# Redesigning a three-helix minibinder against an RNA-binding S4 domain-containing protein

The target was an RNA-binding S4 domain-containing protein from Bacillota, and the binder a 68-residue minibinder.

Target: MLEHFKGDEEFVRKVLDYKTQAVDKYKIVLTKFLDPHLQNVVKSVIGADAAVYEEGGFINCENKRLIICPSFYEIEPDDFKIKVFRVEYPEKFGVLEHKDVLGALMNLGLERECIGDICKNPLAFSCASENAEYIRQNLKKIKRFTVNLVEEDFSIAIENTFRKKEFVVSSLRLDKIISALFHLSRQKAADAIRAGEVKVNHKNIELIDYLCNNSDIISFRRHGRVKLVVTDRVTRQNNQVVEGLFYL

Starting design: NEEEKIESERLLEEFQNLKKEFRREKDLGKKREIFKKMEEVAEKMKGLNKHIADYFQIMLKRLKKELQ

A model of the two together, with the target as the first chain:
């Protein structure tokens, strides 16, 4: 079991404890916000032994709180203890970005796992209900803007906007992909990967020859995030045609 | 202990059966009678398994809305 979760051993041990609490003690276990990778670890470790439910506060969100409980328990959205706030500010005088909202929230001393997704159009974020009043009372400015937080239901959909770029690679090795996507030499791409600056599907990958797959999401620290679309097209030189969907 | 585990599992089954009866019953007066029985089971559970008792209270709060 643990070799399938290399790099996640401490978290797996925690999930096994969650499983014991739910299965043996009939407890409703509510997690912090988890990224999609950790969500998959929970689902894999729990398997069919208990029910696993998820909610993140937005339609099409990535970060979600999970509930682990006996399968005959009935779970509703309120059980996830999530609040969604829309951020109002004088938009004609500037634009607040995802990073501005996240930075302001972190400056309140909150753990990242207390915050779900942050989206634009409308500018909004989700958080654990336990932190909602503290955030409401203390988050009054982001950058130079005075902000007003308006509580919303879970109806806001996250819509991703992409800039598309096609490229060709001789293989789907991570170092070649990073080099092509971010206009780096192969050596600089390899150095970044070894330094732990690259994630594939939300997990740090430090193997330069890791083979990427269709639909993989690649994150490079301070450079951006790209979803790969591996096409069926191969050039006459046997290079693979790949489309990068760069998250805007 | 083992006796408490056996009794808690019995009460759990009883609660789930009463919930099914509640949902099938269309007469509001009879639904209220079933609800009262469910409240009695939930009270007994508090002394046996606090986690199941917490779940019962969540369910009772939701089902009570159907009586209004």

Structures and binding outcomes alike were computed from modelled complexes of target and binder; none were measured.

## Design 1: I52V and R62A

This design carried I to V at position 52 and R to A at position 62, both in the binder's third helix. It ranked far lower than the parent, the starting design, which was kept. In the parent, I52 packed against target Y26, while R62 formed salt bridges with target E76 and D79 and hydrogen-bonded to the backbone of E74. The new model had no reliable pose, so the replacement contacts could not be read. Alanine has no charge to offer those acids, which probably contributed.

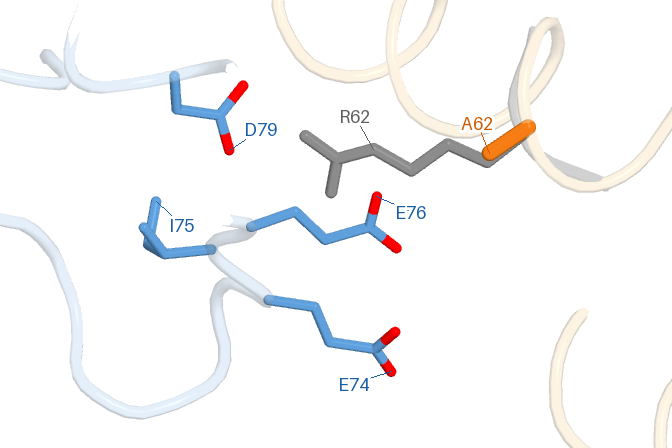
R62A, with the variant laid onto the parent's pose: the old side chain is gray, the new one orange, and target residues E74, I75, E76 and D79 are blue. Only one of the repeated predictions is pictured each time, with dashes for its possible hydrogen bonds; the text goes by what most predictions agree on, which may be fewer bonds.

## Design 2: I52V and M59K

I to V at position 52 was paired with M to K at position 59, also in helix 3. The modelled interface deteriorated, and the parent was retained. V52 still packed on target Y26. M59 had rested on E74; K59 instead formed salt bridges with E76 and D79. Binder R62, however, lost its hydrogen bond to the E74 backbone and its packing on E76. The added charge may have been largely redundant, since R62 already served the same acids.

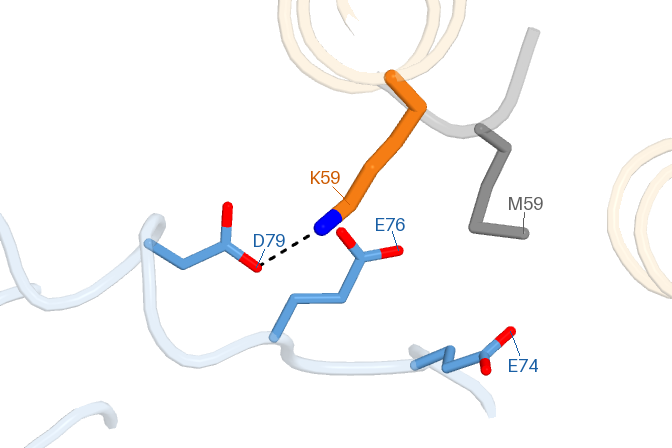
M59K beside target residues E74, E76 and D79.

## Design 3: N49T and Y55I

The mutations were N to T at position 49, in the loop before helix 3, and Y to I at position 55, within that helix. The design ranked level with the parent, so neither was carried forward. Position 49 made only marginal contact either way. Y55 had packed on target Y73 and hydrogen-bonded to the E74 backbone; I55 gave up that bond but packed on Y26, I28, P70, F72 and Y73. The greasy contacts gained may have offset the polar one lost, along with packing lost by binder L12, H51 and M59.

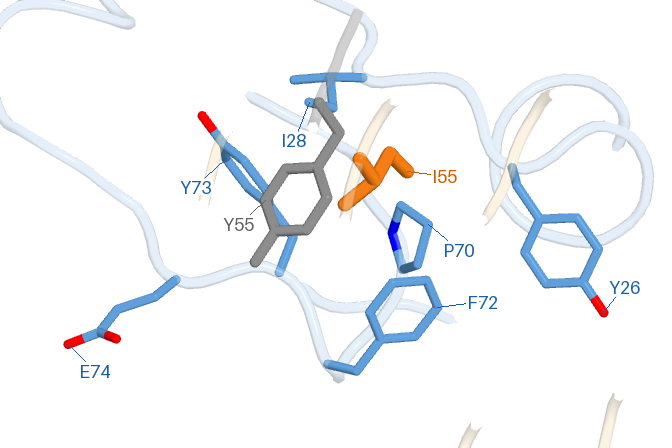
Y55I beside target residues Y26, I28, P70, F72, Y73 and E74.

## Design 4: L12A and I58L

Here L became A at position 12 in helix 1, and I became L at position 58 in helix 3. The predicted ranking was essentially unchanged, and the parent stayed in place. L12 had packed on target Y26 and F72, whereas the smaller A12 reached only F72. Position 58 touched the target lightly before and after. New hydrogen bonds from binder E9 to Y26 and from Q16 to the F72 backbone may have compensated for the lost packing, although R62 lost its bond to the E74 backbone.

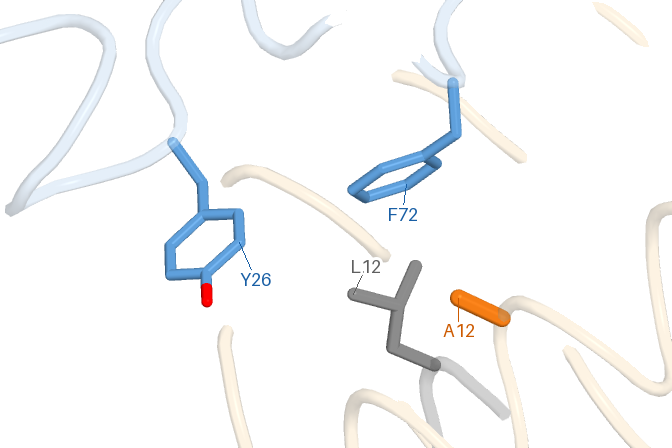
L12A beside target residues Y26 and F72.

## Design 5: K19I and R62K

K to I at position 19, in helix 1, was combined with R to K at position 62. The design ranked lower, and the parent was kept. K19 had formed a salt bridge with target E74, which I19 could only graze. K62 kept its salt bridge with D79 and its packing on E76, but lost the salt bridge with E76 and the hydrogen bond to the E74 backbone. Weaker charge pairing with this acidic stretch is the likely reason, though the two mutations cannot be separated.

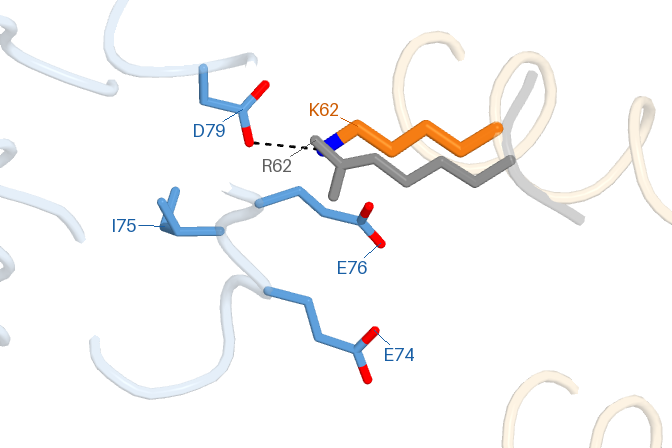
R62K beside target residues E74, I75, E76 and D79.

## Design 6: N49L, I52M and R62M

Three mutations were made together: N to L at position 49, I to M at position 52 and R to M at position 62. The complex was predicted to be strongly destabilized, leaving the parent unchanged. No dependable pose emerged, so the new contacts are unknown. Methionine at position 62 could not replace arginine's salt bridges with target E76 and D79, a plausible but unisolated cause.

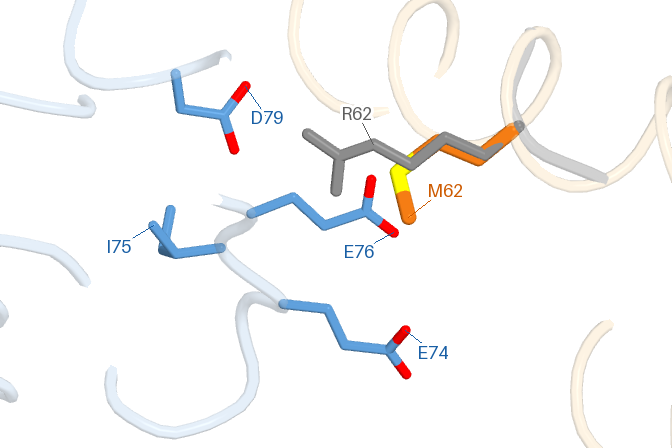
R62M, with the variant laid onto the parent's pose, beside target residues E74, I75, E76 and D79.

## Design 7: K19V, I52M and R62Y

This design combined K to V at position 19, I to M at position 52 and R to Y at position 62. It fell far below the parent, which was retained. Again the model gave no trustworthy placement. Valine and tyrosine are both uncharged at neutral pH, so the salt bridges from K19 to target E74 and from R62 to E76 and D79 had no substitute, which may explain the drop.

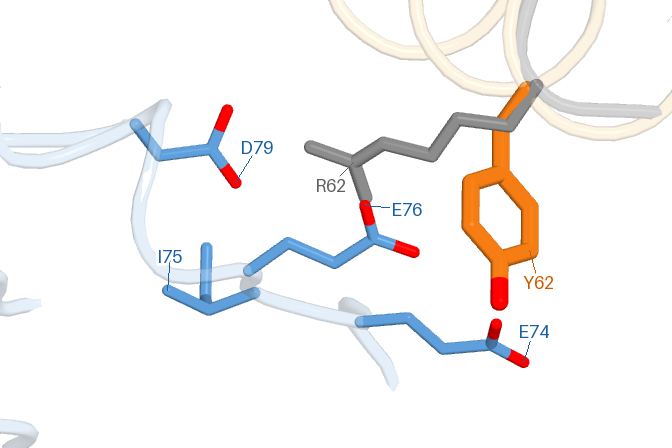
R62Y, with the variant laid onto the parent's pose, beside target residues E74, I75, E76 and D79.

## Design 8: L12M and I52F

L to M at position 12 and I to F at position 52 altered two hydrophobic residues on neighbouring helices. The design ranked lower, and the parent remained. Both original side chains had packed on target Y26, with L12 also reaching F72. The variant's pose was too uncertain to show what replaced those contacts. Phenylalanine's greater bulk may have suited the site poorly, but the model cannot confirm this.

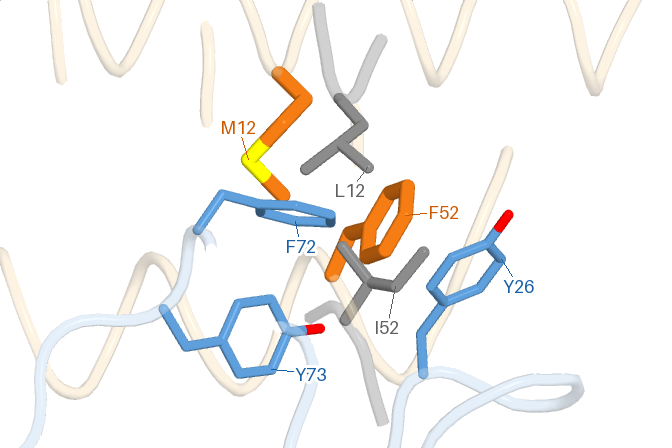
I52F and L12M beside target residues Y26, F72 and Y73.

## Design 9: E9N and H51Y

E to N at position 9, in helix 1, accompanied H to Y at position 51, at the start of helix 3. The modelled interface neither improved nor deteriorated appreciably, so the parent was unchanged. Position 9 brushed target Y26 in both versions. H51 had packed on K27, and Y51 covered K25 as well. One aromatic ring had replaced another, which may be why the extra contact made little difference.

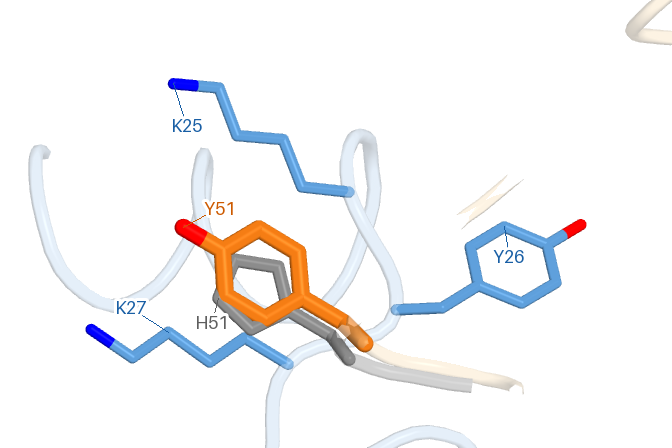
H51Y beside target residues K25, Y26 and K27.

## Design 10: L12H and R23P

Both mutations lay in helix 1: L to H at position 12 and R to P at position 23. The design ranked far lower, and the parent was kept. L12 had packed on target Y26 and F72, and R23 had formed a salt bridge with E74; no reliable pose showed what followed. Proline disfavours the interior of a helix and carries no side-chain charge, so R23P may have harmed both the fold and the interface.

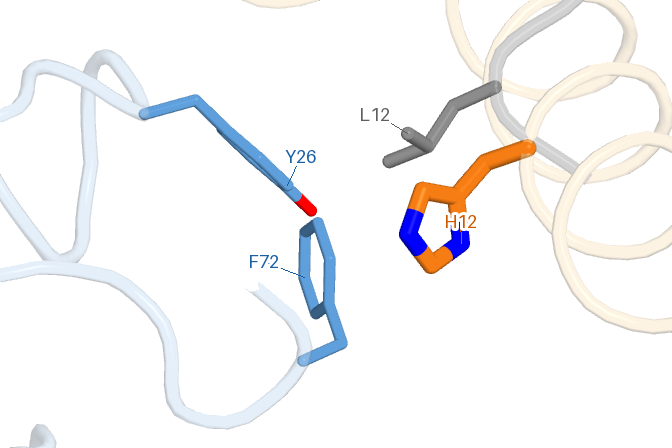
L12H beside target residues Y26 and F72.

## Design 11: R23H and R62N

Two arginines were replaced, with H at position 23 and N at position 62. The complex was predicted to be much less stable, and the parent stayed. R23 had paired with target E74, and R62 with E76 and D79. The pose was unresolved, but reduced positive charge opposite three acids offers a reasonable explanation.

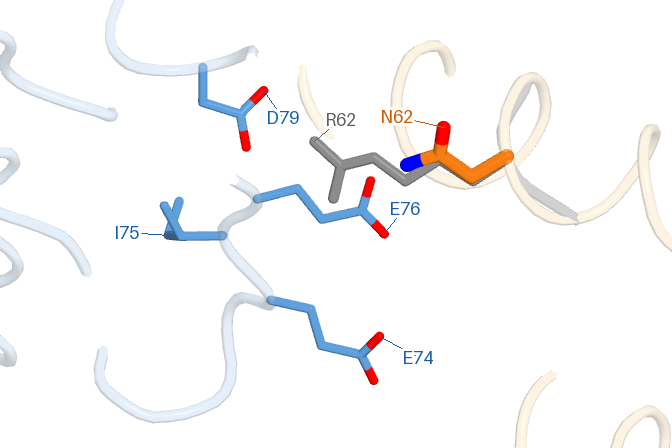
R62N, with the variant laid onto the parent's pose, beside target residues E74, I75, E76 and D79.

## Design 12: N49Q and I52M

N to Q at position 49 was joined by I to M at position 52. The design ranked higher than the parent, and both mutations were carried forward. N49 had barely met the target; Q49 packed on Y26 and hydrogen-bonded to the K25 backbone. M52 kept the packing on Y26, while binder L12 lost its own contact there. Glutamine's longer polar side chain probably helped, though M52's share is unknown.

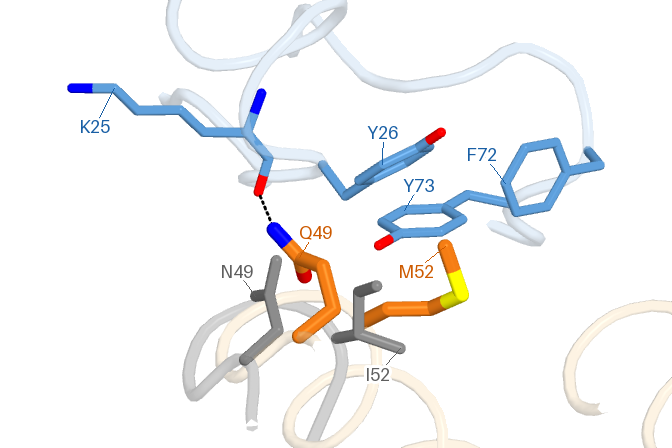
I52M and N49Q beside target residues K25, Y26, F72 and Y73.

## Design 13: K19L, H51N and K65R

The new parent received K to L at position 19, H to N at position 51 and K to R at position 65, near the end of helix 3. The modelled interface improved again, and all three mutations were kept. L19 lost the salt bridge with target E74, but R65 gained one with E76, where K65 had made no steady contact. N51 still packed on Y26 and K27 and added a hydrogen bond to the K25 backbone. These polar gains may have outweighed the loss at position 19.

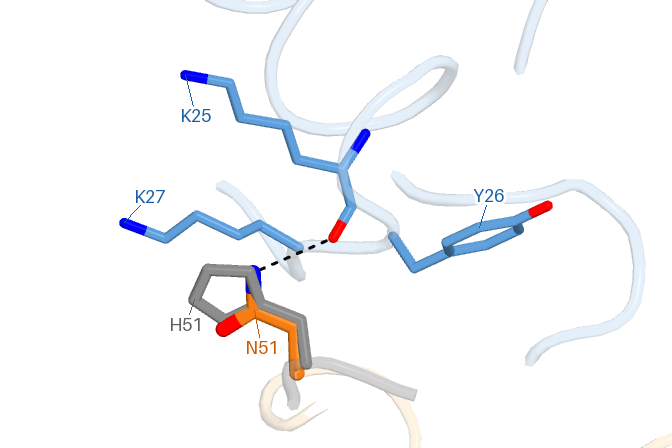
H51N beside target residues K25, Y26 and K27.

## Design 14: N51K, R62F and R65I

This design changed N to K at position 51, R to F at position 62 and R to I at position 65. It ranked far below the parent, which was retained. No firm pose was found. The mutations removed two positive charges that had faced target E76 and placed another near K25 and K27, so unfavourable electrostatics at both sites are a likely cause.

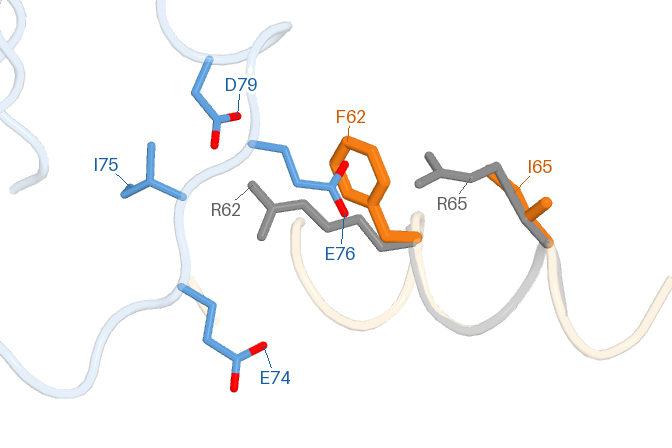
R62F and R65I, with the variant laid onto the parent's pose, beside target residues E74, I75, E76 and D79.

## Design 15: R23H, N51H and M52I

R to H at position 23 came with N to H at position 51 and M to I at position 52, the last two restoring starting residues. The complex was predicted to be heavily destabilized, and the parent was unchanged. H23 hydrogen-bonded to target E74 but lost the salt bridge. H51 kept its packing but not the bond to the K25 backbone, and I52 still packed on Y26. The lost charge pair may have mattered, but these modest contact changes do not fully explain so large a drop.

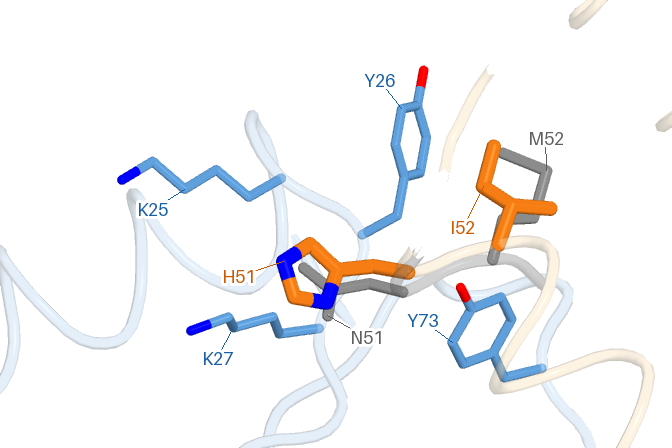
N51H and M52I beside target residues K25, Y26, K27 and Y73.

## Design 16: E9H and Y55I

E to H at position 9 was combined with Y to I at position 55. The design ranked higher than the parent, and both mutations were adopted. Position 9 had no steady target contact before or after. I55 gave up the hydrogen bond to the E74 backbone but packed on I28, P70, F72 and Y73, while binder F56, I58 and M59 gained packing on F72 or Y73. A better-filled hydrophobic patch is the likely reason, although E9H was not tested separately.

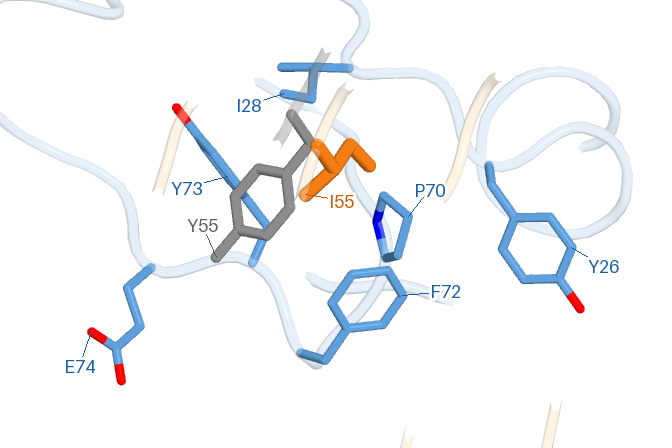
Y55I beside target residues Y26, I28, P70, F72, Y73 and E74.

## The overall best design

Design 16 was the overall best, ranking far above the starting design with a confidently modelled interface. It carried E9H, K19L, N49Q, H51N, I52M, Y55I and K65R.

Final design: NEEEKIESHRLLEEFQNLLKEFRREKDLGKKREIFKKMEEVAEKMKGLQKNMADIFQIMLKRLKRELQ

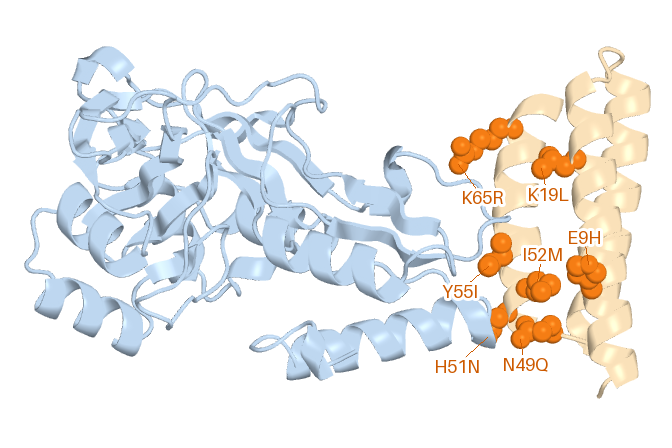
The whole final complex, with the target pale blue, the binder pale orange and the side chains that differ from the start shown as orange spheres.

## What this target wants from a binder

The predictions favor a hydrophobic centre flanked by positive charge. Position 55 is best filled by a greasy side chain such as isoleucine, set against target I28, P70, F72 and Y73. Its benefit depended on context, since Y55I was neutral in one background and part of an improvement in another. M52 and L12 support this centre through Y26 and F72, though L12A, tested with I58L, cost little.

Arginine is favored at positions 62 and 23, facing E76 and D79 and facing E74, respectively. Every design that replaced either one ranked lower, but always alongside other mutations, so the evidence is consistent rather than conclusive. R65 appears to add useful charge opposite E76, whereas K19 proved dispensable when L19 arrived with N51 and R65.

Near K25 and K27, the predictions favor polar, uncharged side chains: glutamine at position 49 and asparagine at position 51. Lysine at 51 is best avoided on charge grounds, though it was tested only with the loss of two arginines. Proline within helix 1 is also a poor prospect.